User: What is the target, and where does the binder sit?

Advisor: The target is the bacterial quinol monooxygenase YgiN. The binder, an antibody Fv, sits across a helix, the loop and strand that follow it, and a neighbouring loop.

User: Here is the target sequence: MIVIKAILQAKSGMEISLEELLKGIIPSVQTEKDTIVYTLHRSQEHMGRFLFYEKYKDQQACNDHMTTPYLQELLRQCKDLLSEPPEIELFEEIAGFTRTVNS

Here is the starting antibody: VH: EVQLVQSGAEVKKPGESLKISCKGSGYNPLFISTGWVRQMPGKGLEWMGIINIGLSFERYSPSFQGQVTISADKSITTAYLQWSSLKASDTAMYYCARKDTVWPVKEFSLWGQGTLVTVSS VL: DIVMTQTPLSSPVTLGQPASISCRSSQSLTDSVGNSYLSWLQQRPGQPPRLLIYEASNRLSGVPDRFSGSGAGTDFTLKISRVEAEDVGVYYCMQSYKSPRTFGGGTKVEIK

The predicted pose of the binder on its target:
Amino acid sequence: MIVIKAILQAKSGMEISLEELLKGIIPSVQTEKDTIVYTLHRSQEHMGRFLFYEKYKDQQACNDHMTTPYLQELLRQCKDLLSEPPEIELFEEIAGFTRTVNS
Amino acid sequence: EVQLVQSGAEVKKPGESLKISCKGSGYNPLFISTGWVRQMPGKGLEWMGIINIGLSFERYSPSFQGQVTISADKSITTAYLQWSSLKASDTAMYYCARKDTVWPVKEFSLWGQGTLVTVSS
Amino acid sequence: DIVMTQTPLSSPVTLGQPASISCRSSQSLTDSVGNSYLSWLQQRPGQPPRLLIYEASNRLSGVPDRFSGSGAGTDFTLKISRVEAEDVGVYYCMQSYKSPRTFGGGTKVEIK
Repeated sequence: MIVIKAILQAKSGMEISLEELLKGIIPSVQTEKDTIVYTLHRSQEHMGRFLFYEKYKDQQACNDHMTTPYLQELLRQCKDLLSEPPEIELFEEIAGFTRTVNS
Repeated sequence: EVQLVQSGAEVKKPGESLKISCKGSGYNPLFISTGWVRQMPGKGLEWMGIINIGLSFERYSPSFQGQVTISADKSITTAYLQWSSLKASDTAMYYCARKDTVWPVKEFSLWGQGTLVTVSS
Repeated sequence: DIVMTQTPLSSPVTLGQPASISCRSSQSLTDSVGNSYLSWLQQRPGQPPRLLIYEASNRLSGVPDRFSGSGAGTDFTLKISRVEAEDVGVYYCMQSYKSPRTFGGGTKVEIK
């Protein structure tokens, strides 16, 4: 499994706009059968800083996601909203579990 | 080992165009942001902008927005700095530097050797 | 933009003696969990800059232990405990807390 950490930092004054834009891609990404996890997180320490945690079946699934028209449109819109380029780090999952939280 | 190799020194006239390069090696371009720094003769360092090579996603310092173009060719892991019309005031040393995104994150842990650009009539 | 002010502008030092360089920022560079986004760079004559210290106090691998960084908030210090001939050059602080990144004006260290 391939894991991506993606960090996005809003320009001052663009924090809400960026958050809404990032939330908006999730329904499209949910249609990708080989995208296993795609969760958006807001930093508790830094205003306007967001983390995507992404998990893909394999490298091909990751590449397919990266070439989708909705991701390309997101990146185009992000140029007006981000103060820095997205920061990407690739991981390989080597151990762990997922637990369902009930109640 | 990872290295940043910049294109060679340039001597130009005002009004000419120029594109200089910074080639990385030994790493995936999605994980590397490459910054550009100007140093005018006898002066300090000035931040120009940064690009994620794999995404071709660039951001400029406000002082350099509209003055230069930062771009990339991910197929050869290369970032570019480009002028459409050089001025004598563009005479400077230009460095590229890598932002290391592997934890712990280090701002500009690796620097290119520099490209001297001389613009004179 | 965050303004970075370095003092002194020039630091002539007797070989083997300590040097101390101050960097002050116009805004805090320290986040709510205590991380400081301040780096120190060294530029030897005729060479590109070289990272010495990241996150205010962490020495990059291969940097001699005579270099140390300290500080938080708006006030940061680089110390060289015993200046050697190879330490001649210009030292810069850089903040990466807010866009755009900004540098201090530099401090020239030289042997007197």

How do they meet?

Advisor: The heavy chain covers target residues from Leu75 to Leu90, while the light chain reaches Glu45, His46, Ser83 and Glu84. Numbering runs sequentially along each chain rather than following an antibody scheme. All structures and effects here are computed predictions, not measurements. Each mutant is built on and compared with the best design so far, the parent sequence.

User: How does heavy-chain E58W/V102H affect the bound state?

Advisor: It is predicted to be greatly destabilised. Heavy-chain Glu58 forms a salt bridge with target Lys79, while Val102 only grazes target Glu89. The mutant cannot be placed reliably. Losing the charge pair is a plausible cause, though the edits are not separated.

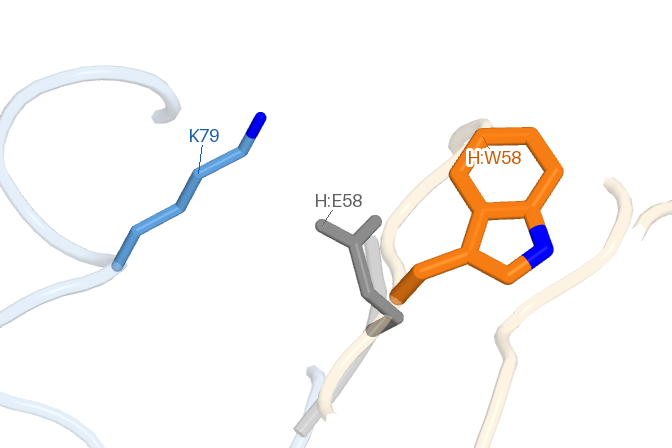
Heavy-chain E58W beside target Lys79, with the old side chain gray, the new one orange and the target blue. Dashes in these pictures mark polar contacts in a single prediction; the text goes by what most predictions agree on, which may be fewer bonds.

User: Does heavy-chain F57K with light-chain Y97L strengthen binding?

Advisor: No, predicted binding gets far weaker, with no dependable pose. Heavy-chain Phe57 nestles against target Leu75, Cys78, Lys79, Leu82, Pro85 and Pro86, whereas light-chain Tyr97 has no consistent contact. A charged lysine probably suits that largely nonpolar patch poorly.

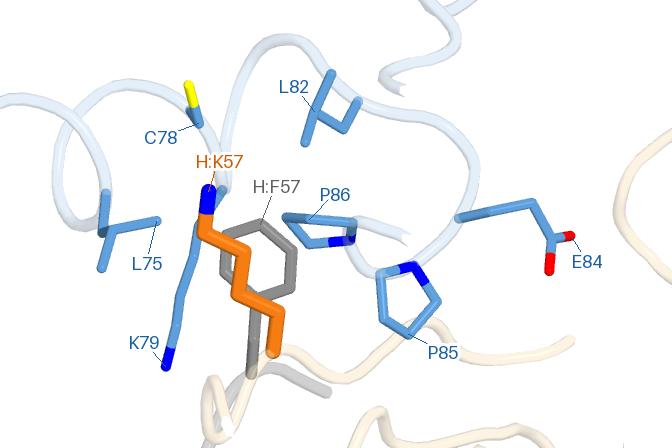
Heavy-chain F57K overlaid on the parent's pose, near target Leu75, Cys78, Lys79 and Leu82.

User: Is heavy-chain N52P likely to make the antibody stickier?

Advisor: No, likely far less sticky. Heavy-chain Asn52 hydrogen-bonds to the backbone of target Pro86. Proline cannot donate that bond and may distort the binder's loop, which could explain why the mutant finds no convincing position.

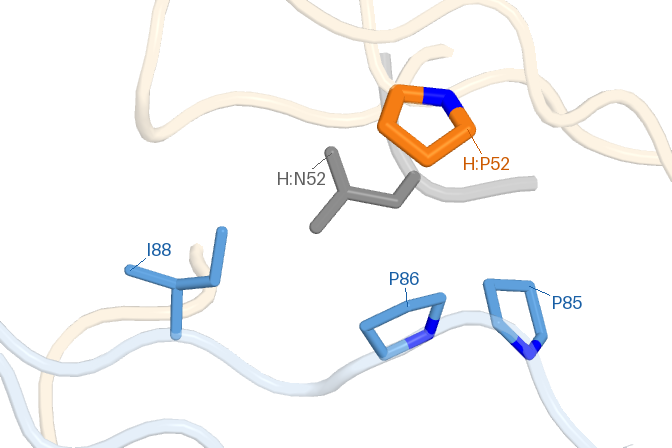
Heavy-chain N52P beside target Pro85, Pro86 and Ile88.

User: Compared with the parent sequence, does heavy-chain L30Y/K99V improve binding?

Advisor: No, predicted binding declines. Heavy-chain Leu30 brushes target Met66 and Ile88, and the tyrosine brushes only Ile88. Heavy-chain Lys99 forms a salt bridge with target Glu87, which valine cannot replace, and light-chain Val33 also loses its packing against target Glu45.

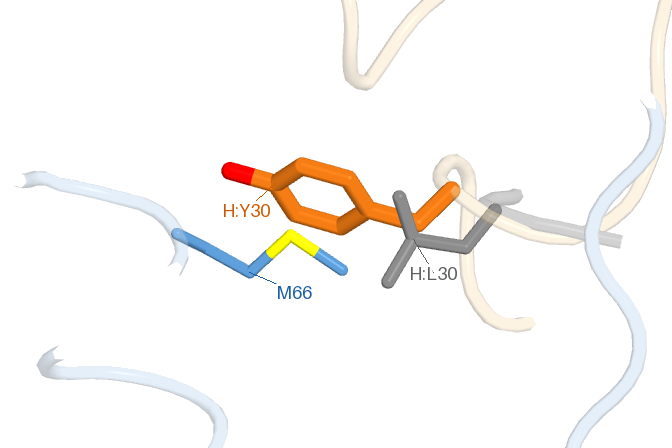
Heavy-chain L30Y beside target Met66.

User: Claim: heavy-chain L30Y/V102S binds better than the parent sequence. Agree or disagree?

Advisor: Agree, it is predicted to bind better, and both edits carry forward. Heavy-chain Tyr30 now rests against target Met66, Ser102 grazes target Glu89 as valine does, and light-chain Ser99 gains contact with target Glu84. Neither edit earns sole credit, but the result points to K99V as the previous mutant's likelier problem.

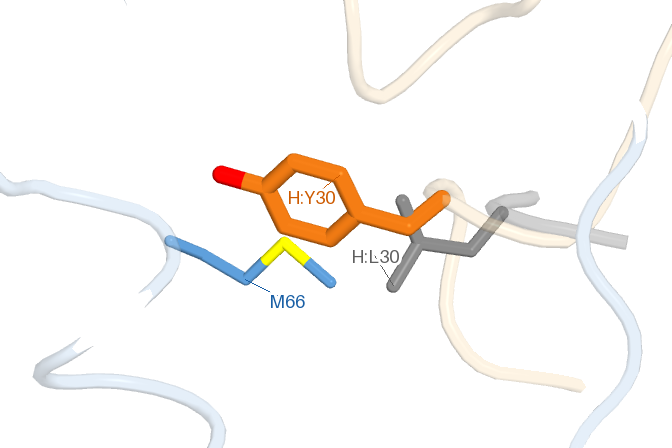
Heavy-chain L30Y with target Met66.

User: Would you expect light-chain Y37D to loosen the hold?

Advisor: Yes, the modelled hold loosens. Light-chain Tyr37 hydrogen-bonds to target His46 in the starting design, but has no stable contact in this parent, and the aspartate makes none. Light-chain Ser32 trades a hydrogen bond with target Glu45 for packing against His46, so the cost may be indirect.

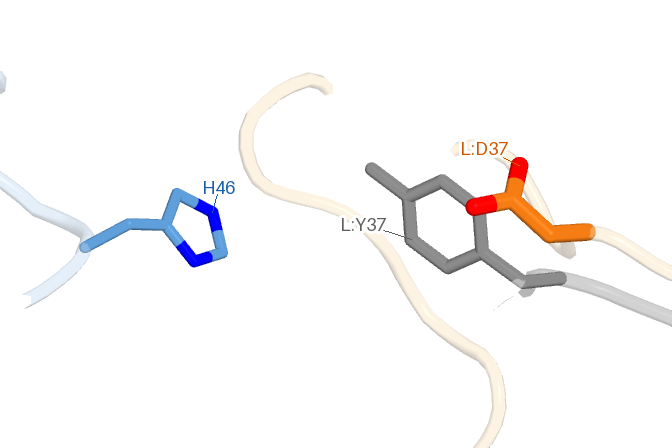
Light-chain Y37D near target His46.

User: What does heavy-chain F57P with light-chain S32Y do to the bound state?

Advisor: It is sharply destabilised in the prediction, leaving the pose uncertain. The edits remove both the heavy-chain ring lying against target Cys78, Leu82 and their neighbours, and the light-chain serine bonded to target Glu45. Either loss could matter.

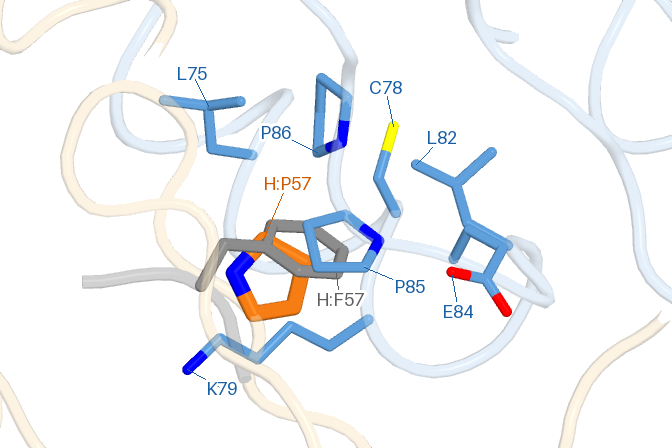
Heavy-chain F57P overlaid on the parent's pose, near target Cys78, Leu82, Pro85 and Pro86.

User: Does heavy-chain E58P strengthen binding?

Advisor: No, computed binding gets far weaker, and no trustworthy pose emerges. Both replacements of heavy-chain Glu58 remove the salt bridge to target Lys79, suggesting that it matters, though proline may also disturb the backbone.

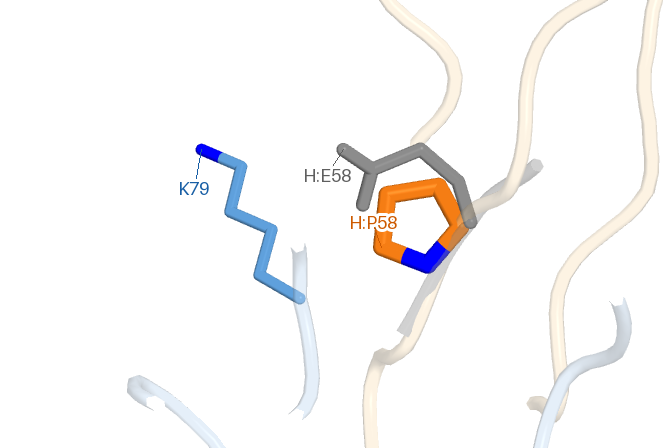
Heavy-chain E58P beside target Lys79.

User: Is heavy-chain F31V likely to make the antibody stickier?

Advisor: Yes, it is predicted to be far stickier, and this becomes the parent sequence. Phenylalanine and valine both lie against target Ile88 and Leu90, so the contacts do not explain the gain. A compact side chain may simply fit this strand more comfortably.

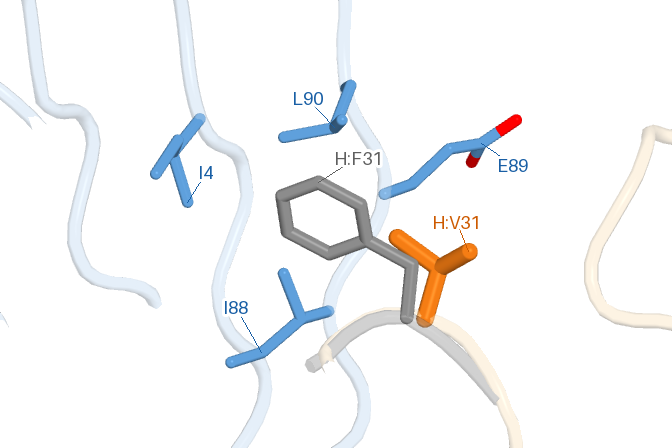
Heavy-chain F31V near target Ile4, Ile88, Glu89 and Leu90.

User: Does heavy-chain L55D/F57Y improve on that parent?

Advisor: No, predicted binding declines steeply, with no reliable placement. Heavy-chain Leu55 covers target Pro86 and Ile88, beside the patch under heavy-chain Phe57. Bringing a charge and a hydroxyl onto these greasy surfaces is probably costly, since both prefer water.

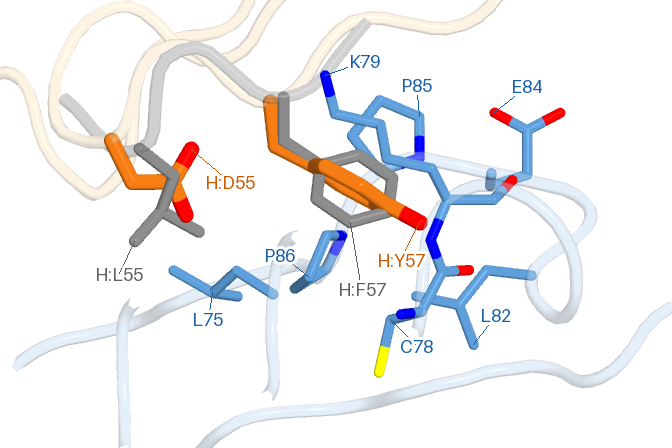
Heavy-chain L55D/F57Y overlaid on the parent's pose, near target Leu75, Leu82 and Pro86.

User: Claim: heavy-chain V31T/W103S binds better than the parent sequence. Agree or disagree?

Advisor: Agree, predicted binding is better, and both edits are kept. Heavy-chain Thr31, similar in shape to valine, retains target Leu90 but gives up Ile88. Ser103 loses the tryptophan's faint touch on target Glu89, against which heavy-chain Thr101 now packs. Less bulk may let that loop settle, but either edit could be responsible.

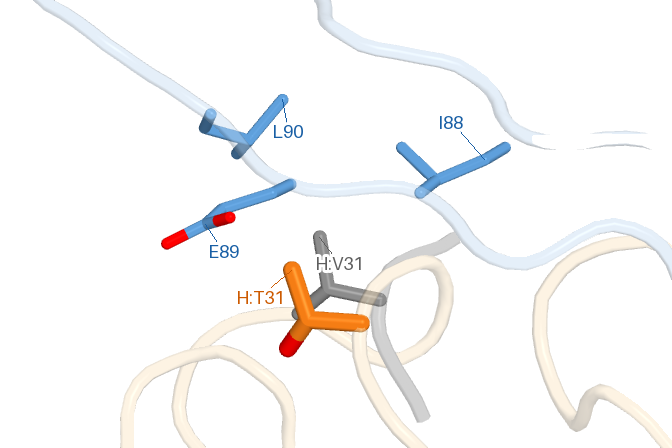
Heavy-chain V31T beside target Ile88, Glu89 and Leu90.

User: Would you expect heavy-chain S33Q to loosen the hold?

Advisor: No, the predicted hold is about unchanged, and the parent sequence stays. The serine has no lasting contact, while glutamine hydrogen-bonds to the backbone of target Pro86. The cost of ordering a longer side chain may cancel that gain.

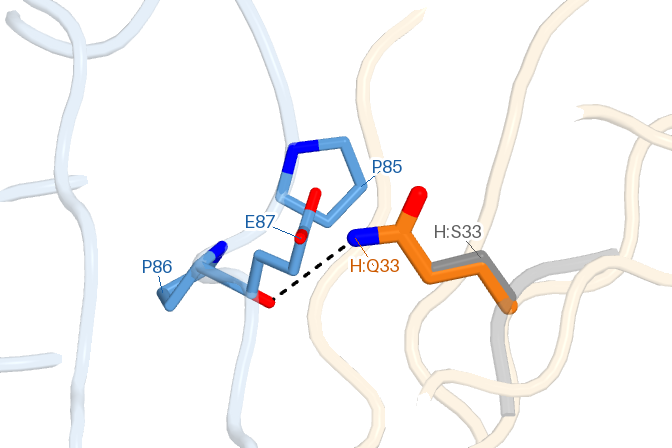
Heavy-chain S33Q near target Pro85, Pro86 and Glu87.

User: How would you characterise the impact of heavy-chain I51P/F57Y?

Advisor: The modelled bound state is greatly destabilised, with no clear pose. Heavy-chain Ile51 only skims target Pro85, but proline could reshape the backbone, while tyrosine adds a hydroxyl to the ring covering target Leu75 and Leu82. Both F57Y mutants carry another edit, so its own effect is unresolved.

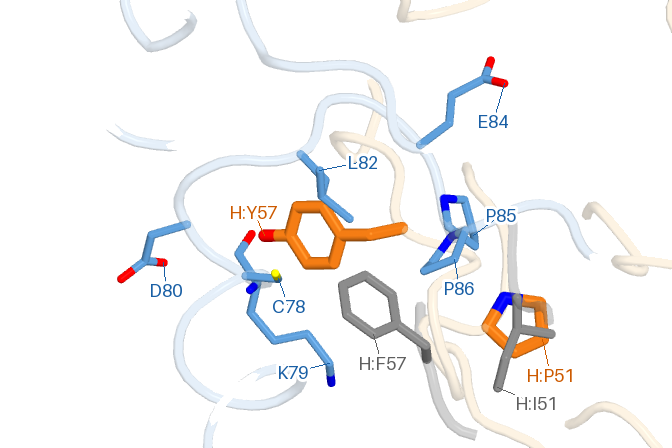
Heavy-chain I51P/F57Y overlaid on the parent's pose, near target Cys78, Lys79, Leu82 and Pro85.

User: Does light-chain S99D strengthen binding?

Advisor: No, binding is predicted to be far weaker. Light-chain Ser99 touches target Ser83 and Glu84 and hydrogen-bonds to the former's backbone. Aspartate keeps only the Ser83 packing, and heavy-chain Tyr30 loses its packing against target Ile88. The missing bond and repulsion from target Glu84 are plausible causes.

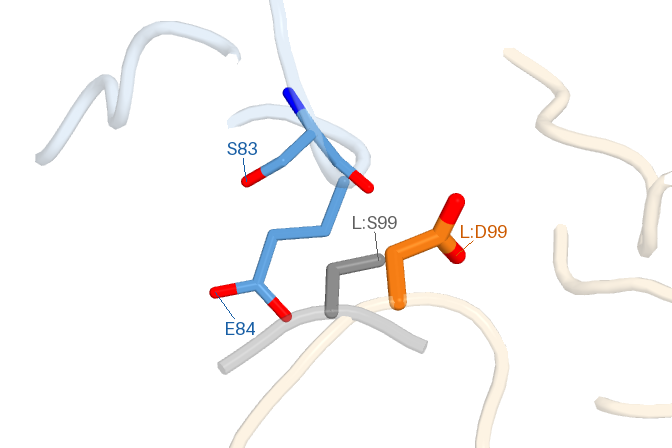
Light-chain S99D beside target Ser83 and Glu84.

User: Is light-chain V33D likely to make the antibody stickier?

Advisor: No, likely about unchanged, so it is not kept. The valine hardly reaches target Glu45, and aspartate puts a like charge near it. Water may screen the repulsion at this marginal contact.

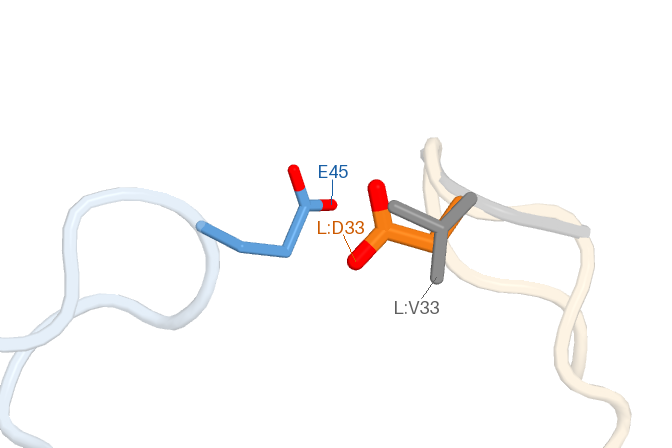
Light-chain V33D near target Glu45.

User: Against the parent sequence, does heavy-chain F57P with light-chain Y37R improve binding?

Advisor: No, predicted binding falls sharply. Proline keeps target Lys79 and Pro86 but loses Leu75, Cys78, Leu82 and Pro85, apparently too small to span the patch. Arginine loses the tyrosine's slight contact with target His46. Other contacts shift too, with light-chain Ser32 switching its hydrogen bond from target Glu45 to His46.

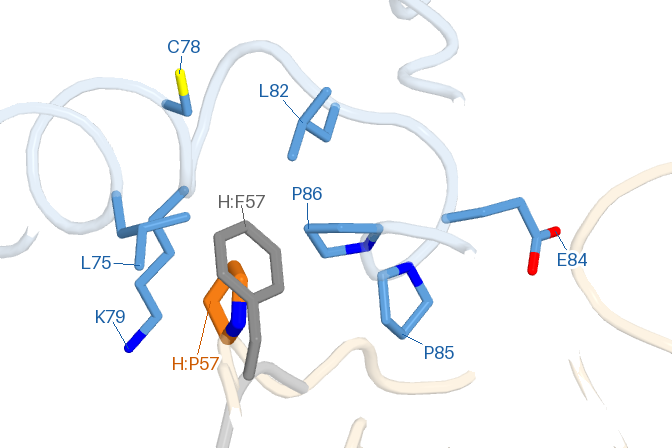
Heavy-chain F57P near target Leu75, Lys79, Leu82 and Pro86.

User: Which design is best overall?

Advisor: The one carrying heavy-chain L30Y/F31T/V102S/W103S, predicted to bind far better than the start, with a confidently modelled interface: VH: EVQLVQSGAEVKKPGESLKISCKGSGYNPYTISTGWVRQMPGKGLEWMGIINIGLSFERYSPSFQGQVTISADKSITTAYLQWSSLKASDTAMYYCARKDTSSPVKEFSLWGQGTLVTVSS VL: DIVMTQTPLSSPVTLGQPASISCRSSQSLTDSVGNSYLSWLQQRPGQPPRLLIYEASNRLSGVPDRFSGSGAGTDFTLKISRVEAEDVGVYYCMQSYKSPRTFGGGTKVEIK

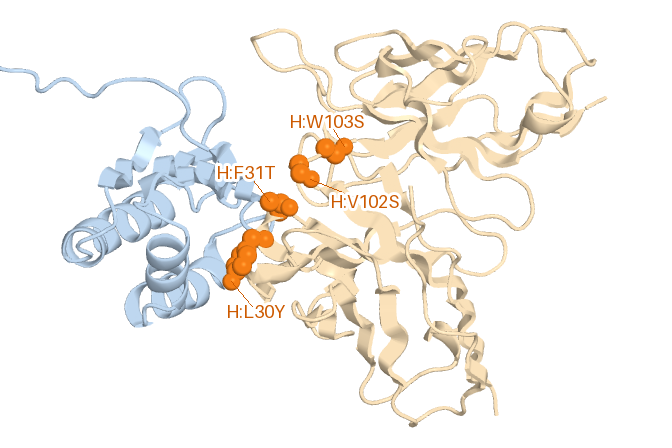
The final complex, with the target pale blue, the binder pale orange and side chains differing from the start as orange spheres.

User: What does this target want from a binder?

Advisor: The predictions favour a nonpolar centre, with heavy-chain Phe57 on the patch around target Leu75, Cys78 and Leu82, and heavy-chain Ile50 and Leu55 over target Pro85, Pro86 and Ile88. Every mutant replacing that phenylalanine fares far worse, though none changes it alone.

Around this centre they favour matched charges: heavy-chain Glu58 with target Lys79, heavy-chain Lys99 with target Glu87, and light-chain Arg101 with target Glu84. Neutral polar side chains, heavy-chain Asn52 and Thr101 and light-chain Ser99, suit hydrogen bonding to the target backbone. Beside target Leu90, heavy-chain position 31 does better with compact valine or threonine, while heavy-chain Tyr30, Ser102 and Ser103 are supported only in combinations.

The predictions argue against prolines in the heavy-chain stretch from 51 to 58, charges on the nonpolar patch, and aspartate at light-chain positions 37 and 99.